# Reshaping an antibody Fv against a Psychromonas helix-turn-helix protein

The target was a helix-turn-helix type 11 domain-containing protein from Psychromonas.

Target sequence: MPISRTKTSFYRRLLLAHFIDNGINTVPKIMDEIDIPRRTAQDSIASLKDLDIVCSFKGALKDGEYIIESWGGISKGWVADNIDSMKSQLGY

Starting Fv, numbered sequentially along each chain: VH: EVQLVESGGGLVQPGGSLRLSCAASGFTLSKKKMTWVRQAPGKGLEWVSVINKGGKTHYADSVKGRFTISRHNSKNTLFLQMNSLRAEDTAVYYCARAGDYRAMDVWGQGTTVTVSS VL: DIQMTQSPSSLSASVGDRVTITCRASQSIDDFLNWYQQKPGKAPKLLIFAADSLQTGAPSRFSGSGSGTDFTLTISSLQPEDFATYYCQQGDSPPLVTFGQGTKLEIK

Structure prediction before any mutation:
């Protein structure tokens, strides 16, 4: 799987934003879906702002969920159309 | 209703091979993370292997290169192919379904593997 | 790998006693700690997940607490059917799932 670290980081962030927008919206759910380390999930969510994707945490700490407030300049339609390809390239 | 049933256990000599099956009912096996966990006589639980929703597999170091987890989606069945068996592989083997927090919420009743000369 | 250490390895207690079993992780696992009950000759059964969440169908006398590295399972009033071995399990570090060595609870 000869995908660059930059592309891997970019695709993972898009994948997580897509998950959050479609109900896979807590760290445990994300880790169940694609089996990544807890810190990787947390760091990827925290870095969504670097893509101008606005993500907030709603609710009580233990029972809260992430939501995507804005996709910024990222086409969520394109992400949705390419989600299976991104999963495959990431090895998920 | 939701059920896992293991089969394929038995007596085998060291160096031999055995294939375990785990039939799932009441849910779609390919939409869940599935695991194998073993328990040697009188000992604790030991994780063996996992197959994730996307089909990616992982193994405990003690079985890497010898065991292969797989699934047959149309038969809703999980498998564990065990090669180059050793005495220390003697255990009851459970299949289990995992969810959030990697908590295993459904277990089979286990199948016994005995590796002995 | 994350090592999970349970304490004690075994204990005896009377019906009605409050029982506490502890589990320590070798590194922080946040709240990714699950507890199982296993009766002799039976498969394990999920009791507590996410450190403190009671599994559907588990008796309310069971509770879990802790975060990070130190976790506790408590039985508020021990019943005869609680004779079993209890295991903690971390779910934080994929691909590895690690169990504690178990705590055997015997009822006097």

All structures and binding changes described here are computational predictions, not experimental observations.

## The light chain at the target's Arg38 and Lys62

The first step, light-chain I29Q/A50G, gave a far poorer predicted binder than the starting design. Ile29 had grazed the target's Arg38, and Ala50 had made a backbone hydrogen bond to its Lys62. The variant could not be placed reliably, so the cause was unclear.

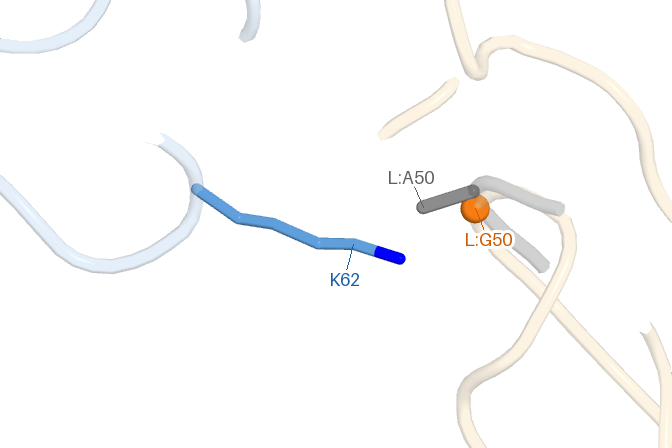
Light-chain A50G beside the target's Lys62, with the old side chain in gray, the new in orange and target residues in blue. Dashes in these pictures mark polar contacts in a single prediction; the text counts only contacts that most of the models share.

Light-chain D30H/F32W produced a poorer predicted binder. Asp30 had rested against the target's Arg38, and Phe32 against its Pro28, Met31 and Arg38. Lost negative charge or a bulkier ring might have been responsible, but the pose was too uncertain to tell.

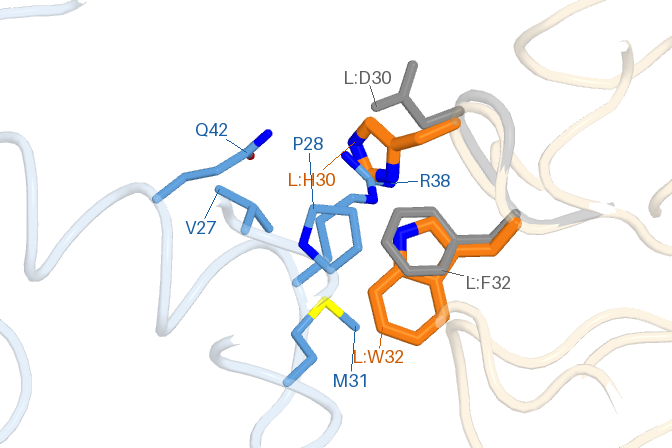
Light-chain D30H/F32W, overlaid on the earlier pose, near the target's Pro28, Met31 and Arg38.

## The heavy chain at the target's Asp32 and Asp35

With heavy-chain H58Y/D100L, the Fv became a better predicted binder. Asp100 had touched the target's Pro28 and Lys29 while sitting close to the like-charged Asp32. Leu100 lay against Lys29 and Asp32, probably relieving that repulsion, and Tyr58 met the target's Asp35 more fully than histidine had. Both substitutions were carried forward in the working design.

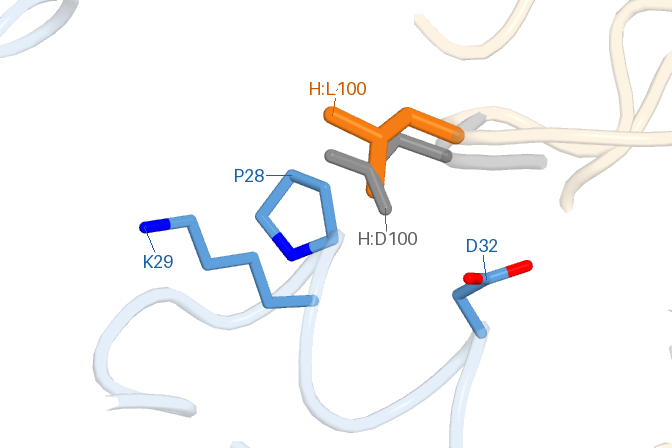
Heavy-chain D100L with the target's Pro28, Lys29 and Asp32.

Combining heavy-chain Y58Q with light-chain D52V left a comparable predicted binder, and neither was kept. Gln58 only brushed the target's Asp35, and Val52 gave up a salt bridge to its Lys62. Heavy-chain Asn52 also lost its hydrogen bond to Asp35, though new contacts from heavy-chain Lys33, Lys56 and Arg102 may have compensated.

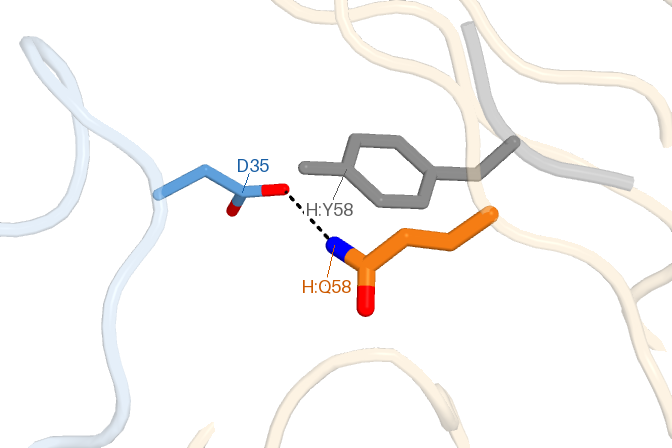
Heavy-chain Y58Q beside the target's Asp35.

## CDR-L1 and CDR-H3 around the target's Pro28 and Arg38

Heavy-chain Y101K with light-chain F32V made a far poorer predicted binder. Both original rings had leaned on the target's Pro28, and proline often pairs well with an aromatic face. Losing both plausibly undermined that patch, although no dependable pose emerged to show it.

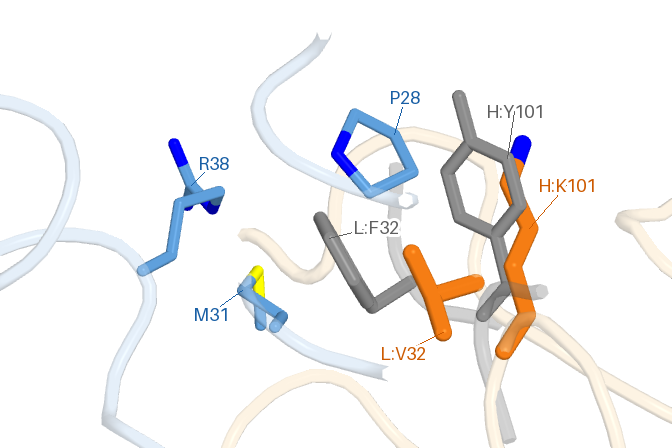
Heavy-chain Y101K and light-chain F32V near the target's Pro28, Met31 and Arg38.

The next step, light-chain S28P/F32A, yielded a poorer predicted binder. Proline lost serine's faint contact with the target's Arg38, while Ala32 no longer reached its Pro28 or Met31 and only skimmed Arg38. That arginine gained polar contacts with heavy-chain Tyr101 and light-chain Asp30, but these apparently could not make up the loss.

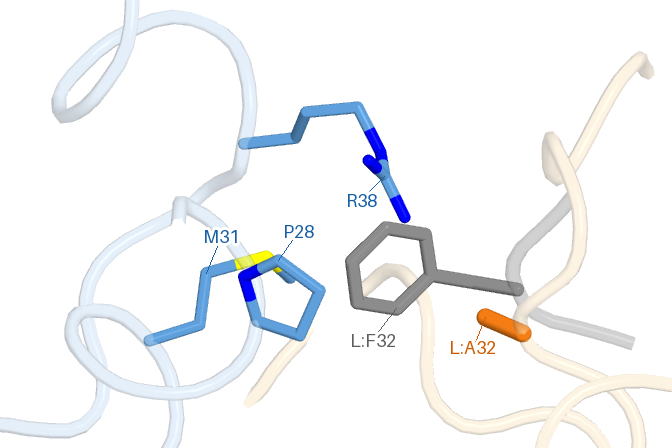
Light-chain F32A with the target's Pro28, Met31 and Arg38.

Light-chain S28T/D31N was neither a better nor a poorer predicted binder. Threonine, like serine, sat just within reach of the target's Arg38. Neutral Asn31 dropped the salt bridge to its Lys62, suggesting that this bridge was dispensable, perhaps because light-chain Asp52 could also pair with the lysine.

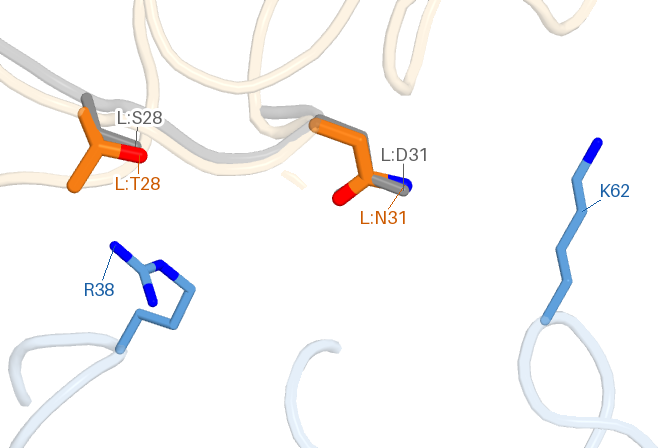
Light-chain S28T/D31N with the target's Arg38 and Lys62.

Heavy-chain Y58E plus light-chain S28M again gave a similar predicted binder. Glu58 lost contact with the target's Asp35, while Met28 made a backbone hydrogen bond to its Arg38. Tyr58 had now been replaced twice without an evident cost, hinting that D100L mattered more in the earlier gain, though it was never tested alone.

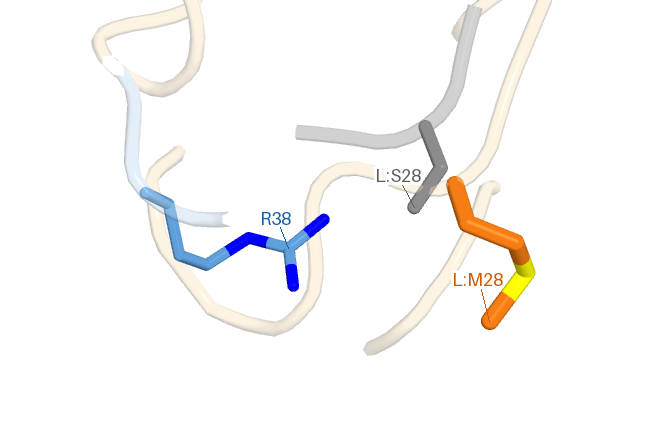
Light-chain S28M beside the target's Arg38.

On its own, heavy-chain Y101V made the Fv a far poorer predicted binder. Valine scarcely reached the target's Pro28, which tyrosine had covered. The pose shifted, breaking the hydrogen bond from heavy-chain Lys56 to the target's Gly91 backbone and the salt bridge from light-chain Asp31 to its Lys62. The ring thus seemed to help position the whole Fv.

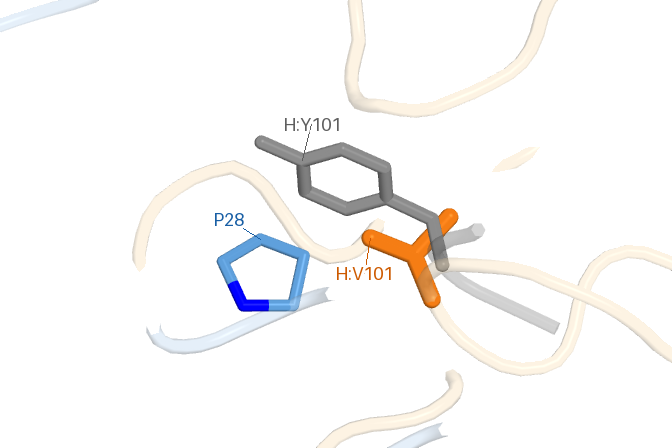
Heavy-chain Y101V beside the target's Pro28.

Another single substitution, light-chain F32D, resulted in a poorer predicted binder. The new aspartate formed a salt bridge with the target's Arg38, as did light-chain Asp30, but the contacts with its Pro28 and Met31 disappeared. Charge pairing was apparently no substitute for covering this nonpolar surface.

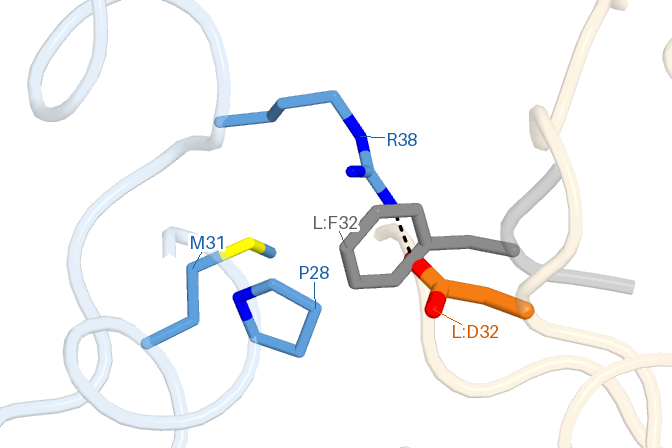
Light-chain F32D with the target's Pro28, Met31 and Arg38.

Pairing heavy-chain A98K with light-chain D30Q also gave a poorer predicted binder. Lys98 came no closer to engaging the target's Asp32 than alanine had. Gln30 stayed against the target's Arg38 and added a hydrogen bond to its Gln42, while heavy-chain Lys56 lost its bond to the target's Gly91. Removing an acid near Arg38 may have hurt, but the contacts did not settle it.

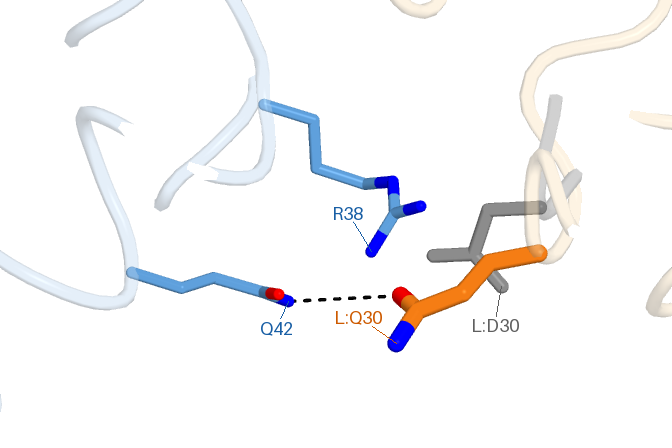
Light-chain D30Q with the target's Arg38 and Gln42.

## CDR-H2 at the target's acidic patch and C-terminus

Heavy-chain K56R with light-chain I29T was about as good a predicted binder as the working design, which stayed unchanged. Arg56 preserved the hydrogen bond to the target's Gly91 backbone and also lay against that residue, while Thr29 remained marginal to its Arg38. Trading one long, basic side chain for another changed little.

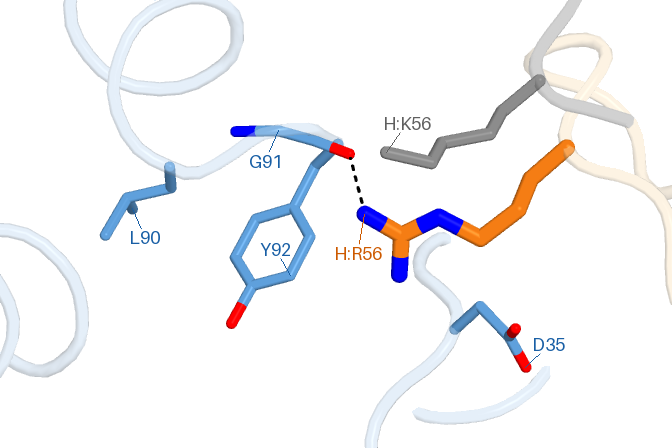
Heavy-chain K56R near the target's Gly91 and Tyr92.

A poorer predicted binder came from heavy-chain K53L with light-chain Q55E. Lys53 had formed salt bridges with the target's Asp32 and Glu33, whereas leucine merely touched Glu33. Light-chain position 55 made no lasting contact either way, so the lost charge pairing was the likelier cause.

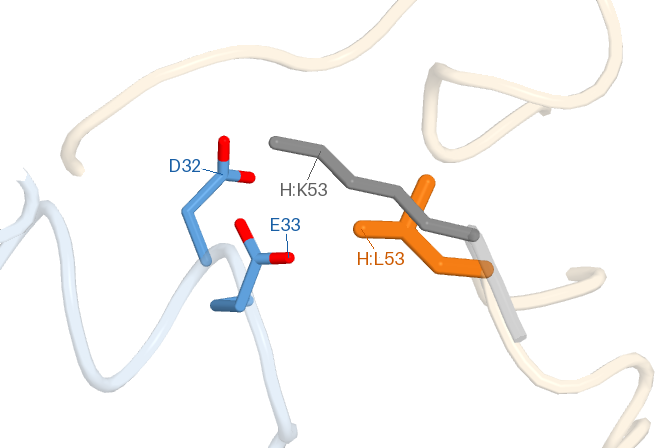
Heavy-chain K53L with the target's Asp32 and Glu33.

Heavy-chain G54S/K56I gave a better predicted binder. Ile56 gave up the hydrogen bond to the target's Gly91 and settled against its Tyr92, a natural partner for a branched nonpolar side chain. Ser54 lightly touched the target's Lys87 and Tyr92, where glycine had made no stable contact. Their contributions could not be separated, and both entered the working design.

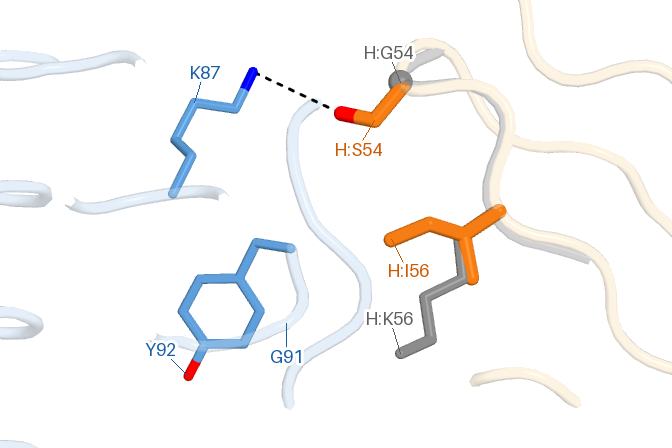
Heavy-chain G54S/K56I with the target's Lys87, Gly91 and Tyr92.

## CDR-H3 and CDR-L1 around the target's Met31 and Asp35

Heavy-chain R102S alone made a better predicted binder and was carried forward. Arg102 had formed a salt bridge with the target's Asp35, and serine made no persistent contact. However, heavy-chain Lys33 switched its salt bridge from the target's Asp32 to Asp35, heavy-chain Leu100 reached the target's Pro28, and light-chain Asp92 gained a backbone hydrogen bond with its Arg38. Removing the bulky arginine may have let the neighboring loops fit more closely.

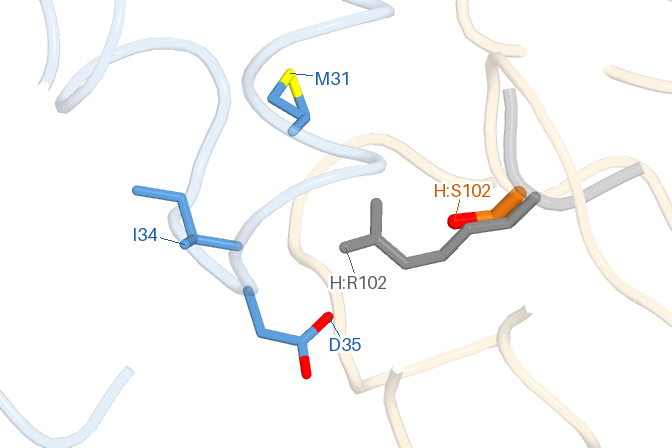
Heavy-chain R102S near the target's Met31, Ile34 and Asp35.

Heavy-chain L100Y together with light-chain F32Y was a poorer predicted binder. Tyr100 touched the same target residues as leucine, but Tyr32 lost the target's Pro28 while keeping its Met31 and Arg38. The added hydroxyl may have displaced the ring, although a cost from the larger residue at heavy-chain position 100 remained possible.

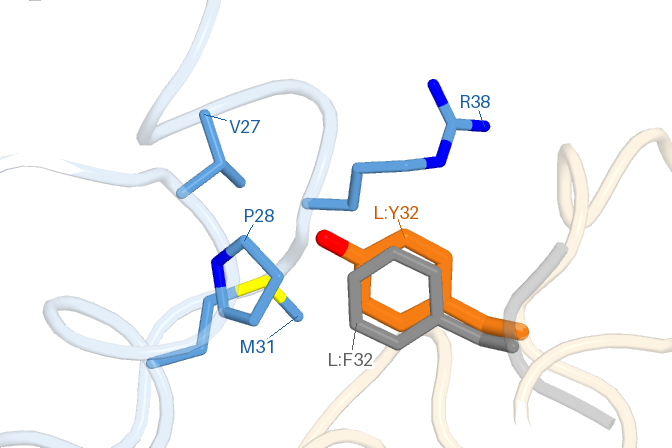
Light-chain F32Y with the target's Pro28, Met31 and Arg38.

## What this target wants from a binder

The best design carried heavy-chain G54S/K56I/H58Y/D100L/R102S and the original light chain. It was a far better predicted binder than the starting Fv, with a confidently modelled interface.

Final sequence: VH: EVQLVESGGGLVQPGGSLRLSCAASGFTLSKKKMTWVRQAPGKGLEWVSVINKSGITYYADSVKGRFTISRHNSKNTLFLQMNSLRAEDTAVYYCARAGLYSAMDVWGQGTTVTVSS VL: DIQMTQSPSSLSASVGDRVTITCRASQSIDDFLNWYQQKPGKAPKLLIFAADSLQTGAPSRFSGSGSGTDFTLTISSLQPEDFATYYCQQGDSPPLVTFGQGTKLEIK

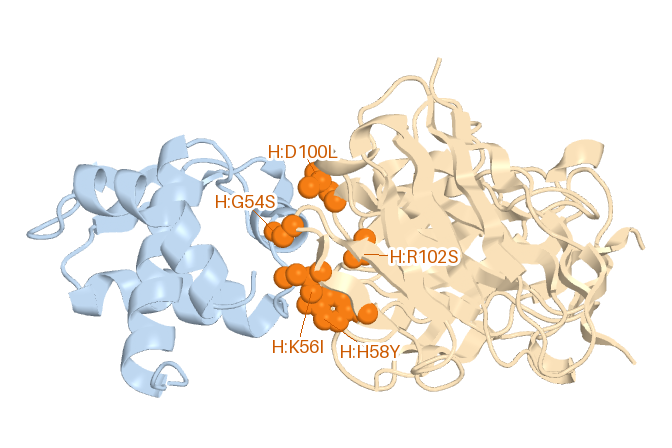
The final complex, with the target in pale blue, the binder in pale orange and side chains that differ from the start as orange spheres.

The predictions favored aromatic rings around the target's Pro28: tyrosine at heavy-chain 101 and phenylalanine at light-chain 32, the latter also covering its Met31 and Arg38. Every variant that replaced either was a poorer predicted binder, and single substitutions showed a cost at both positions.

Along the target's Asp32, Glu33 and Asp35, they favored lysine at heavy-chain 53, with heavy-chain Lys33 (never varied) supplying another salt bridge. Leucine was preferred at heavy-chain 100, and small serine over arginine at 102. Near the target's Tyr92, heavy-chain Ser54 and Ile56 were favored as a pair.

Light-chain Asp30 and Asp92 flanked the target's Arg38, though Asp30 was only changed in pairs and Asp92 never. Heavy-chain 58 and light-chain 28 looked more tolerant, as did either one of the acids facing the target's Lys62.

The predictions argued against removing the rings from the target's Pro28, stripping the charge from heavy-chain Lys53, or placing an acid beside the target's Asp32. They also cautioned against valuing a salt bridge for its own sake: gaining one at light-chain 32 gave a poorer predicted binder, while surrendering one at heavy-chain 102 gave a better one.